The target is the SpoOB alpha-helical domain-containing protein from Clostridium.

Target sequence: MEKVGLVIDSLRTQRHDFMNEIQVLYGYMQINKYEEALNYLKKISEENENISQLYSLGDKFLAYILENNIKNINKYGILLDIELEISSFNDIYFEDGFYKKRHLVNNIFNELKKDAEEIYVYLFENELGKSLLISNDEEVKDELDWIEEWDNIQVDIEKFYVYRYKWSGHIGYRIIFDKN

Starting minibinder sequence: SEREELRAAIERLAAEMDELQDYILEKAEEALEGDEEAEEIVEEGAEEYYDLYKRFLELFMSYFS

The two are predicted to dock like this:
Amino acid sequence: MEKVGLVIDSLRTQRHDFMNEIQVLYGYMQINKYEEALNYLKKISEENENISQLYSLGDKFLAYILENNIKNINKYGILLDIELEISSFNDIYFEDGFYKKRHLVNNIFNELKKDAEEIYVYLFENELGKSLLISNDEEVKDELDWIEEWDNIQVDIEKFYVYRYKWSGHIGYRIIFDKN
Amino acid sequence: SEREELRAAIERLAAEMDELQDYILEKAEEALEGDEEAEEIVEEGAEEYYDLYKRFLELFMSYFS
Repeated sequence: MEKVGLVIDSLRTQRHDFMNEIQVLYGYMQINKYEEALNYLKKISEENENISQLYSLGDKFLAYILENNIKNINKYGILLDIELEISSFNDIYFEDGFYKKRHLVNNIFNELKKDAEEIYVYLFENELGKSLLISNDEEVKDELDWIEEWDNIQVDIEKFYVYRYKWSGHIGYRIIFDKN
Repeated sequence: SEREELRAAIERLAAEMDELQDYILEKAEEALEGDEEAEEIVEEGAEEYYDLYKRFLELFMSYFS
């Protein structure tokens, strides 16, 4: 039931985006602005590839949460840089307690989009477990080796561990959702 | 011409996508009420719609290239 609801919501969003995109593209076609149309198509295609990559994950609930946030930050002109180590992510982690987990991720994106020119999303696994990093700069990835120096953020979500990095304008959140 | 053929294909595919979306959304109401057959139709339809959307973008790429 919840999975079907997510699919329906995603379809309605796609329809809205489709209608907007087709109007823009038909406009370019009508006035023969081919270079502008190709640039627009490349932008759409790039976003589509990022979203398609998300839905290659075994966890459709996580994919849904990320897709919505990615589309939201795009409306603010914020650049997305995304890196997914997909081969290790065949299980479902975001279904149980979905609304709390979605709220956690949404709050992180909402904090970052206030001032960010770029948001970096990194889904990875290391010796501490399967993790999601969301930051305003890819350089925060380099600080993951020093996780014990990050702030531990208490969350009311079983088996989720949240750490926040904040230093010199760089902000990042690491969610460990399958701890080793 | 090649462009005229591409324009016609784009218009046909857009109509097909719109019809598929209407059908899926009609089945979504049944799925929300617990109809397992409708739920399968929605999930399979969503995958088909996504494939059509990718093809739609490819046709526009070809048209403007």

All structures and binding outcomes here are computed predictions, not laboratory measurements.

What happens when the binder takes the mutations R3→S and F56→Y?

Result: Predicted affinity is essentially unchanged, and the starting sequence remains the working design. S3, in the binder's first helix, gives up arginine's hydrogen bond and packing with target Y34. Y56, in the second, still touches target F18 and I22 and adds a hydrogen bond to the latter's backbone. Loss and gain may cancel, or both may be minor.

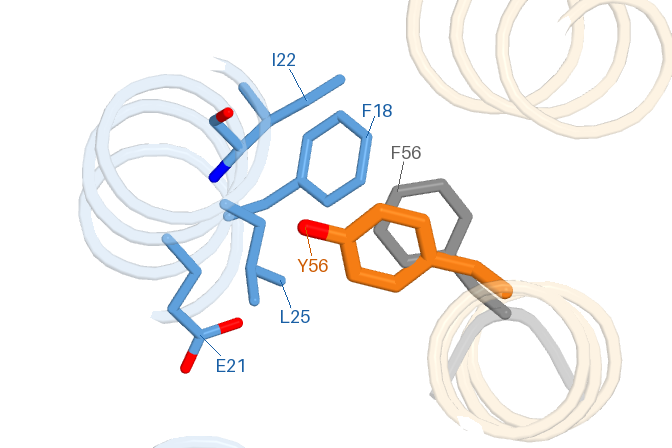
F56→Y, with the old side chain gray, the new one orange, and target F18, E21, I22 and L25 blue. The close-ups each come from a single predicted structure, whose polar contacts are dashed; the description keeps to bonds found in a majority of the models.

What do Y50→F and Y53→K do in the second helix?

Result: Predicted affinity rises sharply, and this variant becomes the working design. F50 keeps contact with target N48 and S52 and extends to target Q14, I51 and Y55. K53 replaces a hydrogen bond to target E21 with a salt bridge. Broader packing and charge pairing could each contribute.

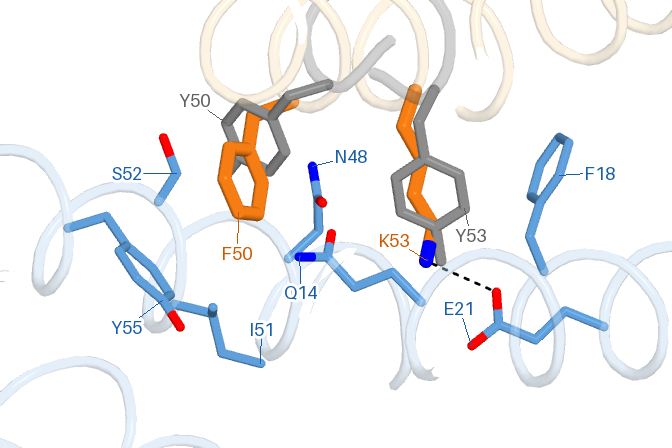
Y50→F and Y53→K beside target F18, E21, N48, I51, S52 and Y55.

How does the first helix respond to D18→N and A28→I?

Result: The pair is predicted to destabilize the complex greatly. Neutral N18 loses aspartate's salt bridge with target R15. I28 meets target I8, as alanine does, so its extra bulk finds no new partner.

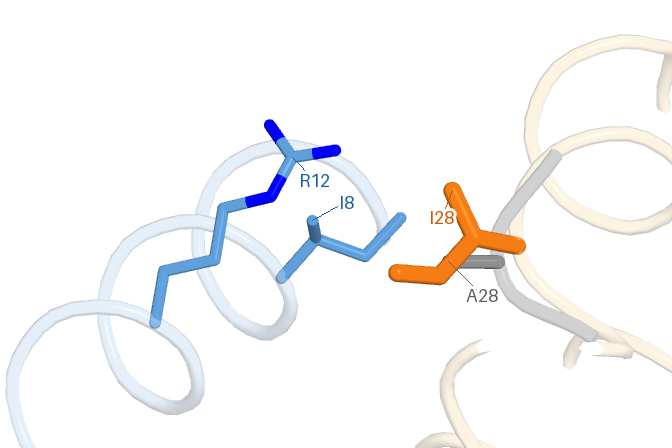
A28→I near target I8 and R12.

What follows from I24→M and F56→L?

Result: These mutations are expected to enhance affinity, and both join the working design. Flexible M24 rests against target L11, which isoleucine only grazes, while L56 retains target F18 and I22. The first helix gains further contacts with target V4 and L11 as binder V42 and A46 lose theirs, suggesting a shift in fit.

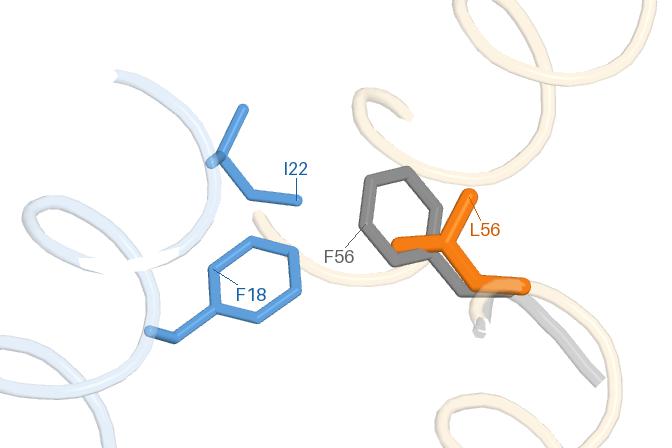
F56→L next to target F18 and I22.

What if A14→Y and M17→Y put tyrosines on the first helix?

Result: Predicted affinity falls. Y14 reaches target I22 and Y17 keeps methionine's contact with target F18, but binder F60 parts from target Y26. The larger rings may disturb neighboring packing.

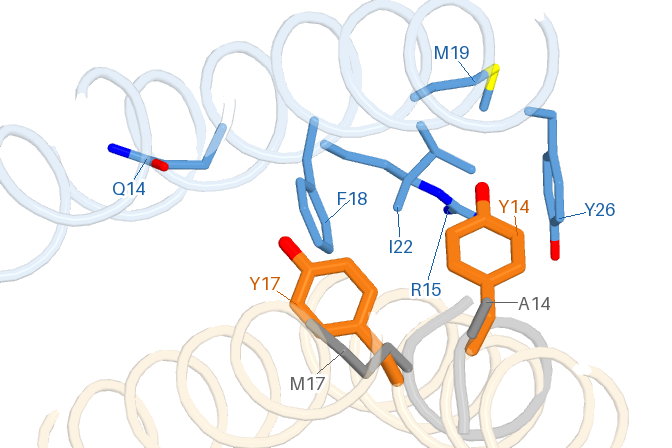
A14→Y and M17→Y with target residues including F18, I22 and Y26.

Do E4→A and L25→I alter the binder's prospects?

Result: Predicted affinity holds level, and neither mutation is kept. Binder position 4 has no lasting target contact either way, and isoleucine at 25 lies against target L11 just as the similarly hydrophobic leucine does.

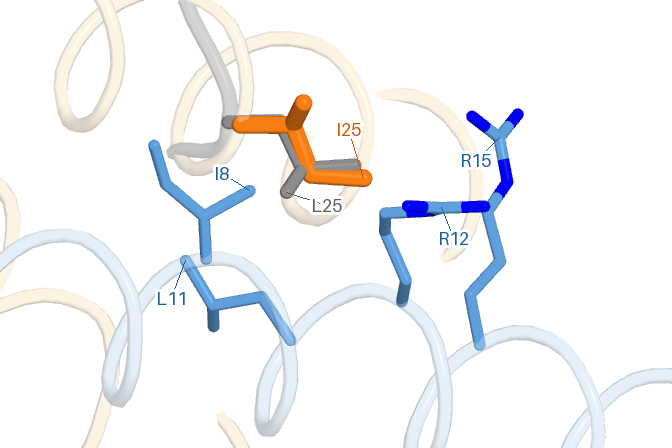
Binder L25→I among target I8, L11, R12 and R15.

How does a variant with K53→L and L56→V fare?

Result: It is expected to reduce affinity substantially. L53 touches target F18 and N48 but has no charge to pair with target E21, and the shorter V56 no longer reaches target I22. The salt bridge from binder E29 to target R12 also disappears.

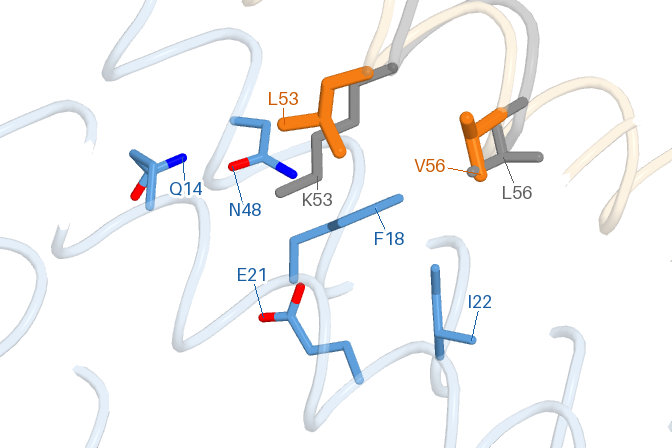
K53→L and L56→V facing target F18, E21, I22 and N48.

What is the effect of L32→Y with F60→A?

Result: Little changes in predicted affinity, so the working design stands. Y32 keeps target V4 and adds target M1. A60 holds target L25 and L41 but sheds target I22, Y26 and M29. New contacts, from binder I10 to target M29 and binder E11 to target Y26, may help offset the missing ring.

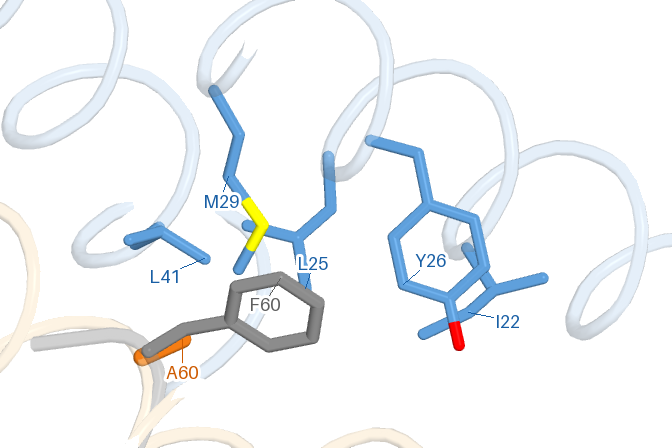
F60→A with target I22, L25, Y26, M29 and L41.

Where do D22→P and Y49→L lead?

Result: Together they are predicted to destabilize the complex. Binder positions 22 and 18 lose their salt bridges to target R15, and proline may distort the helix. L49 gives up tyrosine's packing against target Q14 and only brushes target L11.

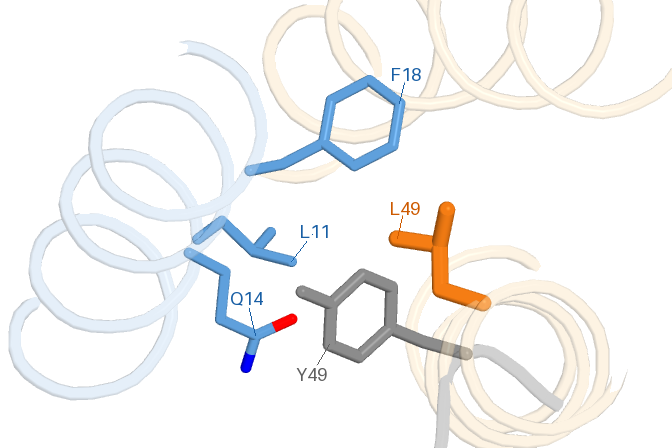
Y49→L near target L11, Q14 and F18.

What comes of combining A28→L and F64→Y?

Result: Predicted affinity falls steeply. L28 still meets target I8, and Y64 keeps its pocket while adding hydrogen bonds to the backbone of target L25 and M29. Binder A31 loses target V4, but the contacts hardly explain so large a drop. Crowding at 28 or burial of the hydroxyl at 64 could be responsible.

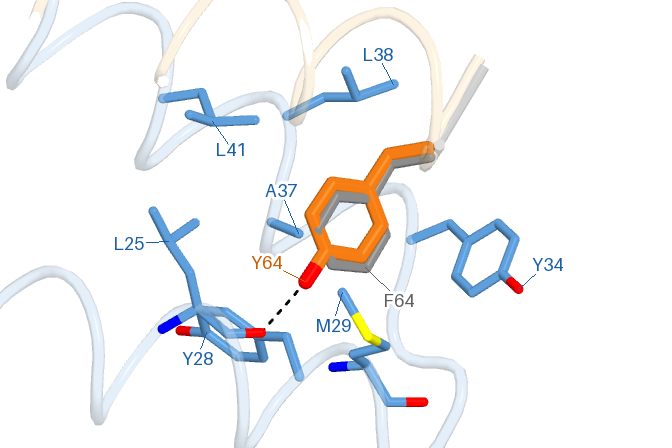
F64→Y amid target L25, Y28, M29, Y34, A37, L38 and L41.

Suppose the binder carries Q21→L and L57→Q?

Result: The variant is predicted to destabilize the complex severely. L21 stays against target R15, but Q57 loses target L41 and I44, keeping only target S45. Nearby, binder Y49 and F50 also lose contacts. A polar amide probably suits this hydrophobic patch poorly.

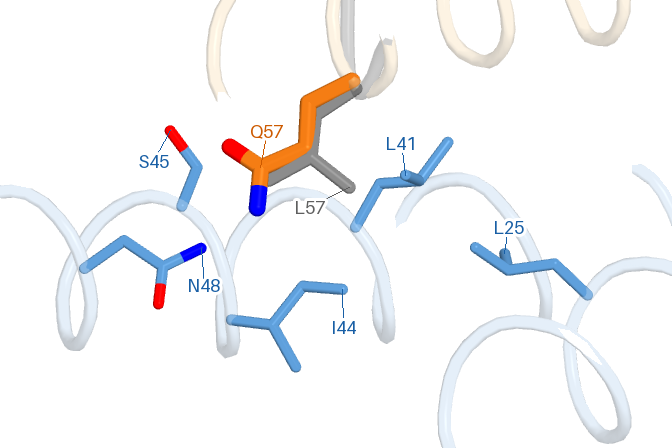
L57→Q beside target L25, L41, I44, S45 and N48.

How do D22→E and F60→L play out?

Result: A large fall in affinity is predicted. E22 keeps the negative charge yet loses the salt bridge to target R15, and L60 retains only target L41. Binder E29 also separates from target R12. Since the variant with alanine at 60 is tolerated, losing the ring alone seems an insufficient explanation.

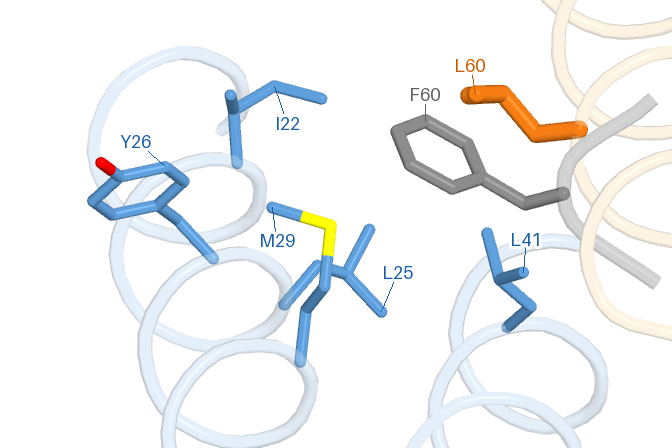
F60→L with target I22, L25, Y26, M29 and L41.

What about E11→F together with K53→N?

Result: These are expected to reduce affinity. Binder F11 gains packing against target Y26, but short, neutral N53 loses the salt bridge to target E21, and binder F50 slips away from target I51 and Y55. Those losses plausibly outweigh the gain.

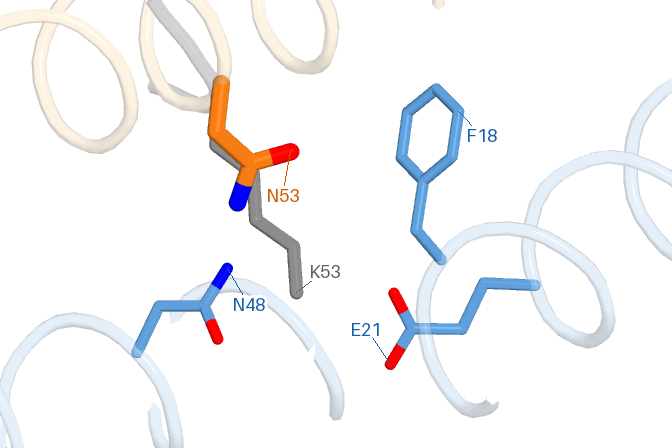
K53→N near target F18, E21 and N48.

What do M61→I and F64→L bring to the binder's C-terminal end?

Result: Predicted affinity falls a long way. I61 adds target L38, but L64 loses target Y28 and L38, and binder R3 lets go of target Y34. Leucine may fill this pocket less well than a flat ring.

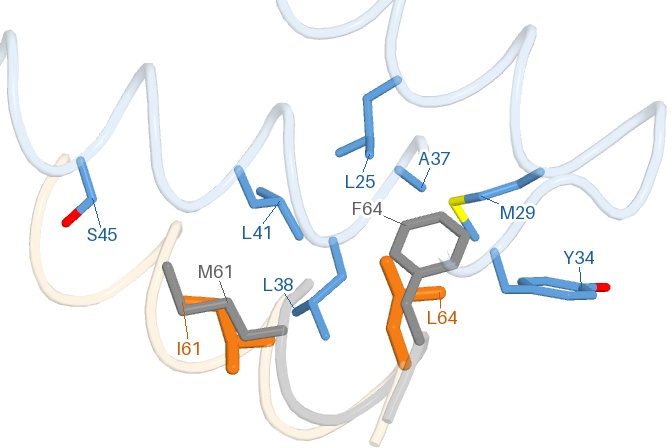
M61→I and F64→L among target M29, Y34, A37, L38 and L41.

How does replacing methionines through M17→V and M61→F turn out?

Result: Affinity is expected to stay about the same, and the variant is not carried forward. V17 preserves the contact with target F18. F61 extends from target L41 to target L38 and K42, with no evident net benefit.

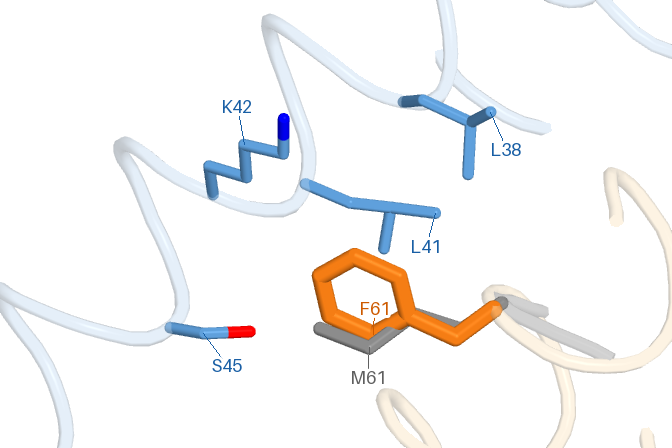
M61→F alongside target L38, L41, K42 and S45.

What happens with R3→L and Q21→Y?

Result: The combination is predicted to destabilize the complex. L3 loses target Y34, although a similar loss is tolerated in the serine variant. Y21 spreads across target L11, R12 and R15, while binder D22 and E29 lose their salt bridges to those arginines. The ring may interfere with that pairing.

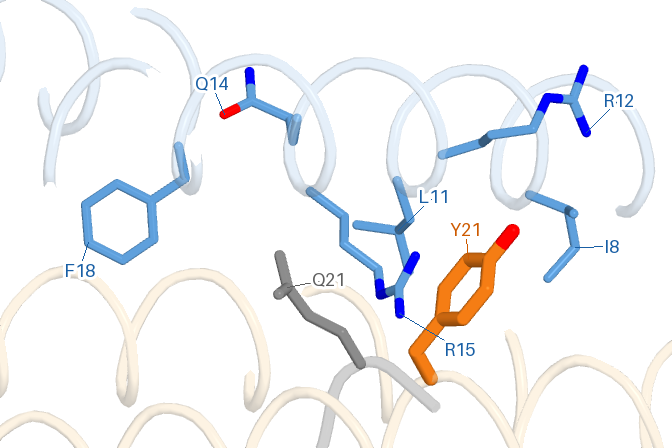
Q21→Y with target residues including L11, R12 and R15.

The best design overall carries I24→M, Y50→F, Y53→K and F56→L, with a confidently modelled interface and predicted affinity far above that of the start.

Final sequence: SEREELRAAIERLAAEMDELQDYMLEKAEEALEGDEEAEEIVEEGAEEYFDLKKRLLELFMSYFS

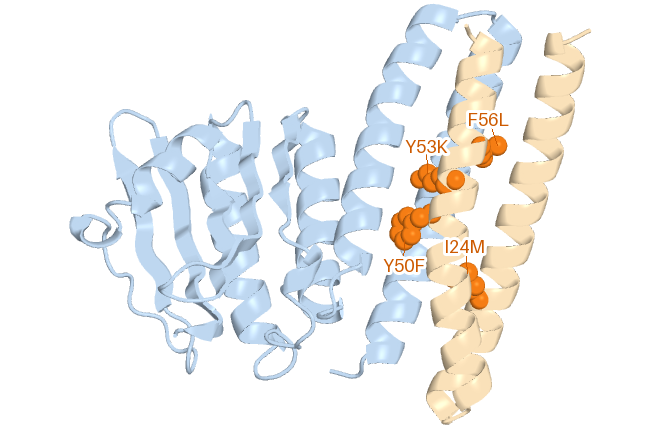
The final complex, with the target pale blue, the binder pale orange, and side chains that differ from the start as orange spheres.

What does this target want from a binder?

The predictions favor hydrophobic packing along the target's helices, supported by matched charges, though paired mutations leave individual roles inferred. On the binder's second helix, they favor phenylalanine at 50 against target I51 and Y55, lysine at 53 opposite target E21, leucine at 56 against target F18 and I22, leucine at 57 against target L41 and I44, and phenylalanine at 64 in the pocket around target Y28, Y34 and L38. On the first helix, they favor aspartates at 18 and 22 for target R15, glutamate at 29 for target R12, methionine at 24 for target L11, and a small alanine at 28 beside target I8.

Binder positions 4, 17, 25 and 61 appear to tolerate some substitutions. The predictions disfavor variants that break the salt bridges to target R15 or E21, enlarge binder position 28, make 57 polar, or put tyrosine or leucine at 64, even when new contacts appear elsewhere.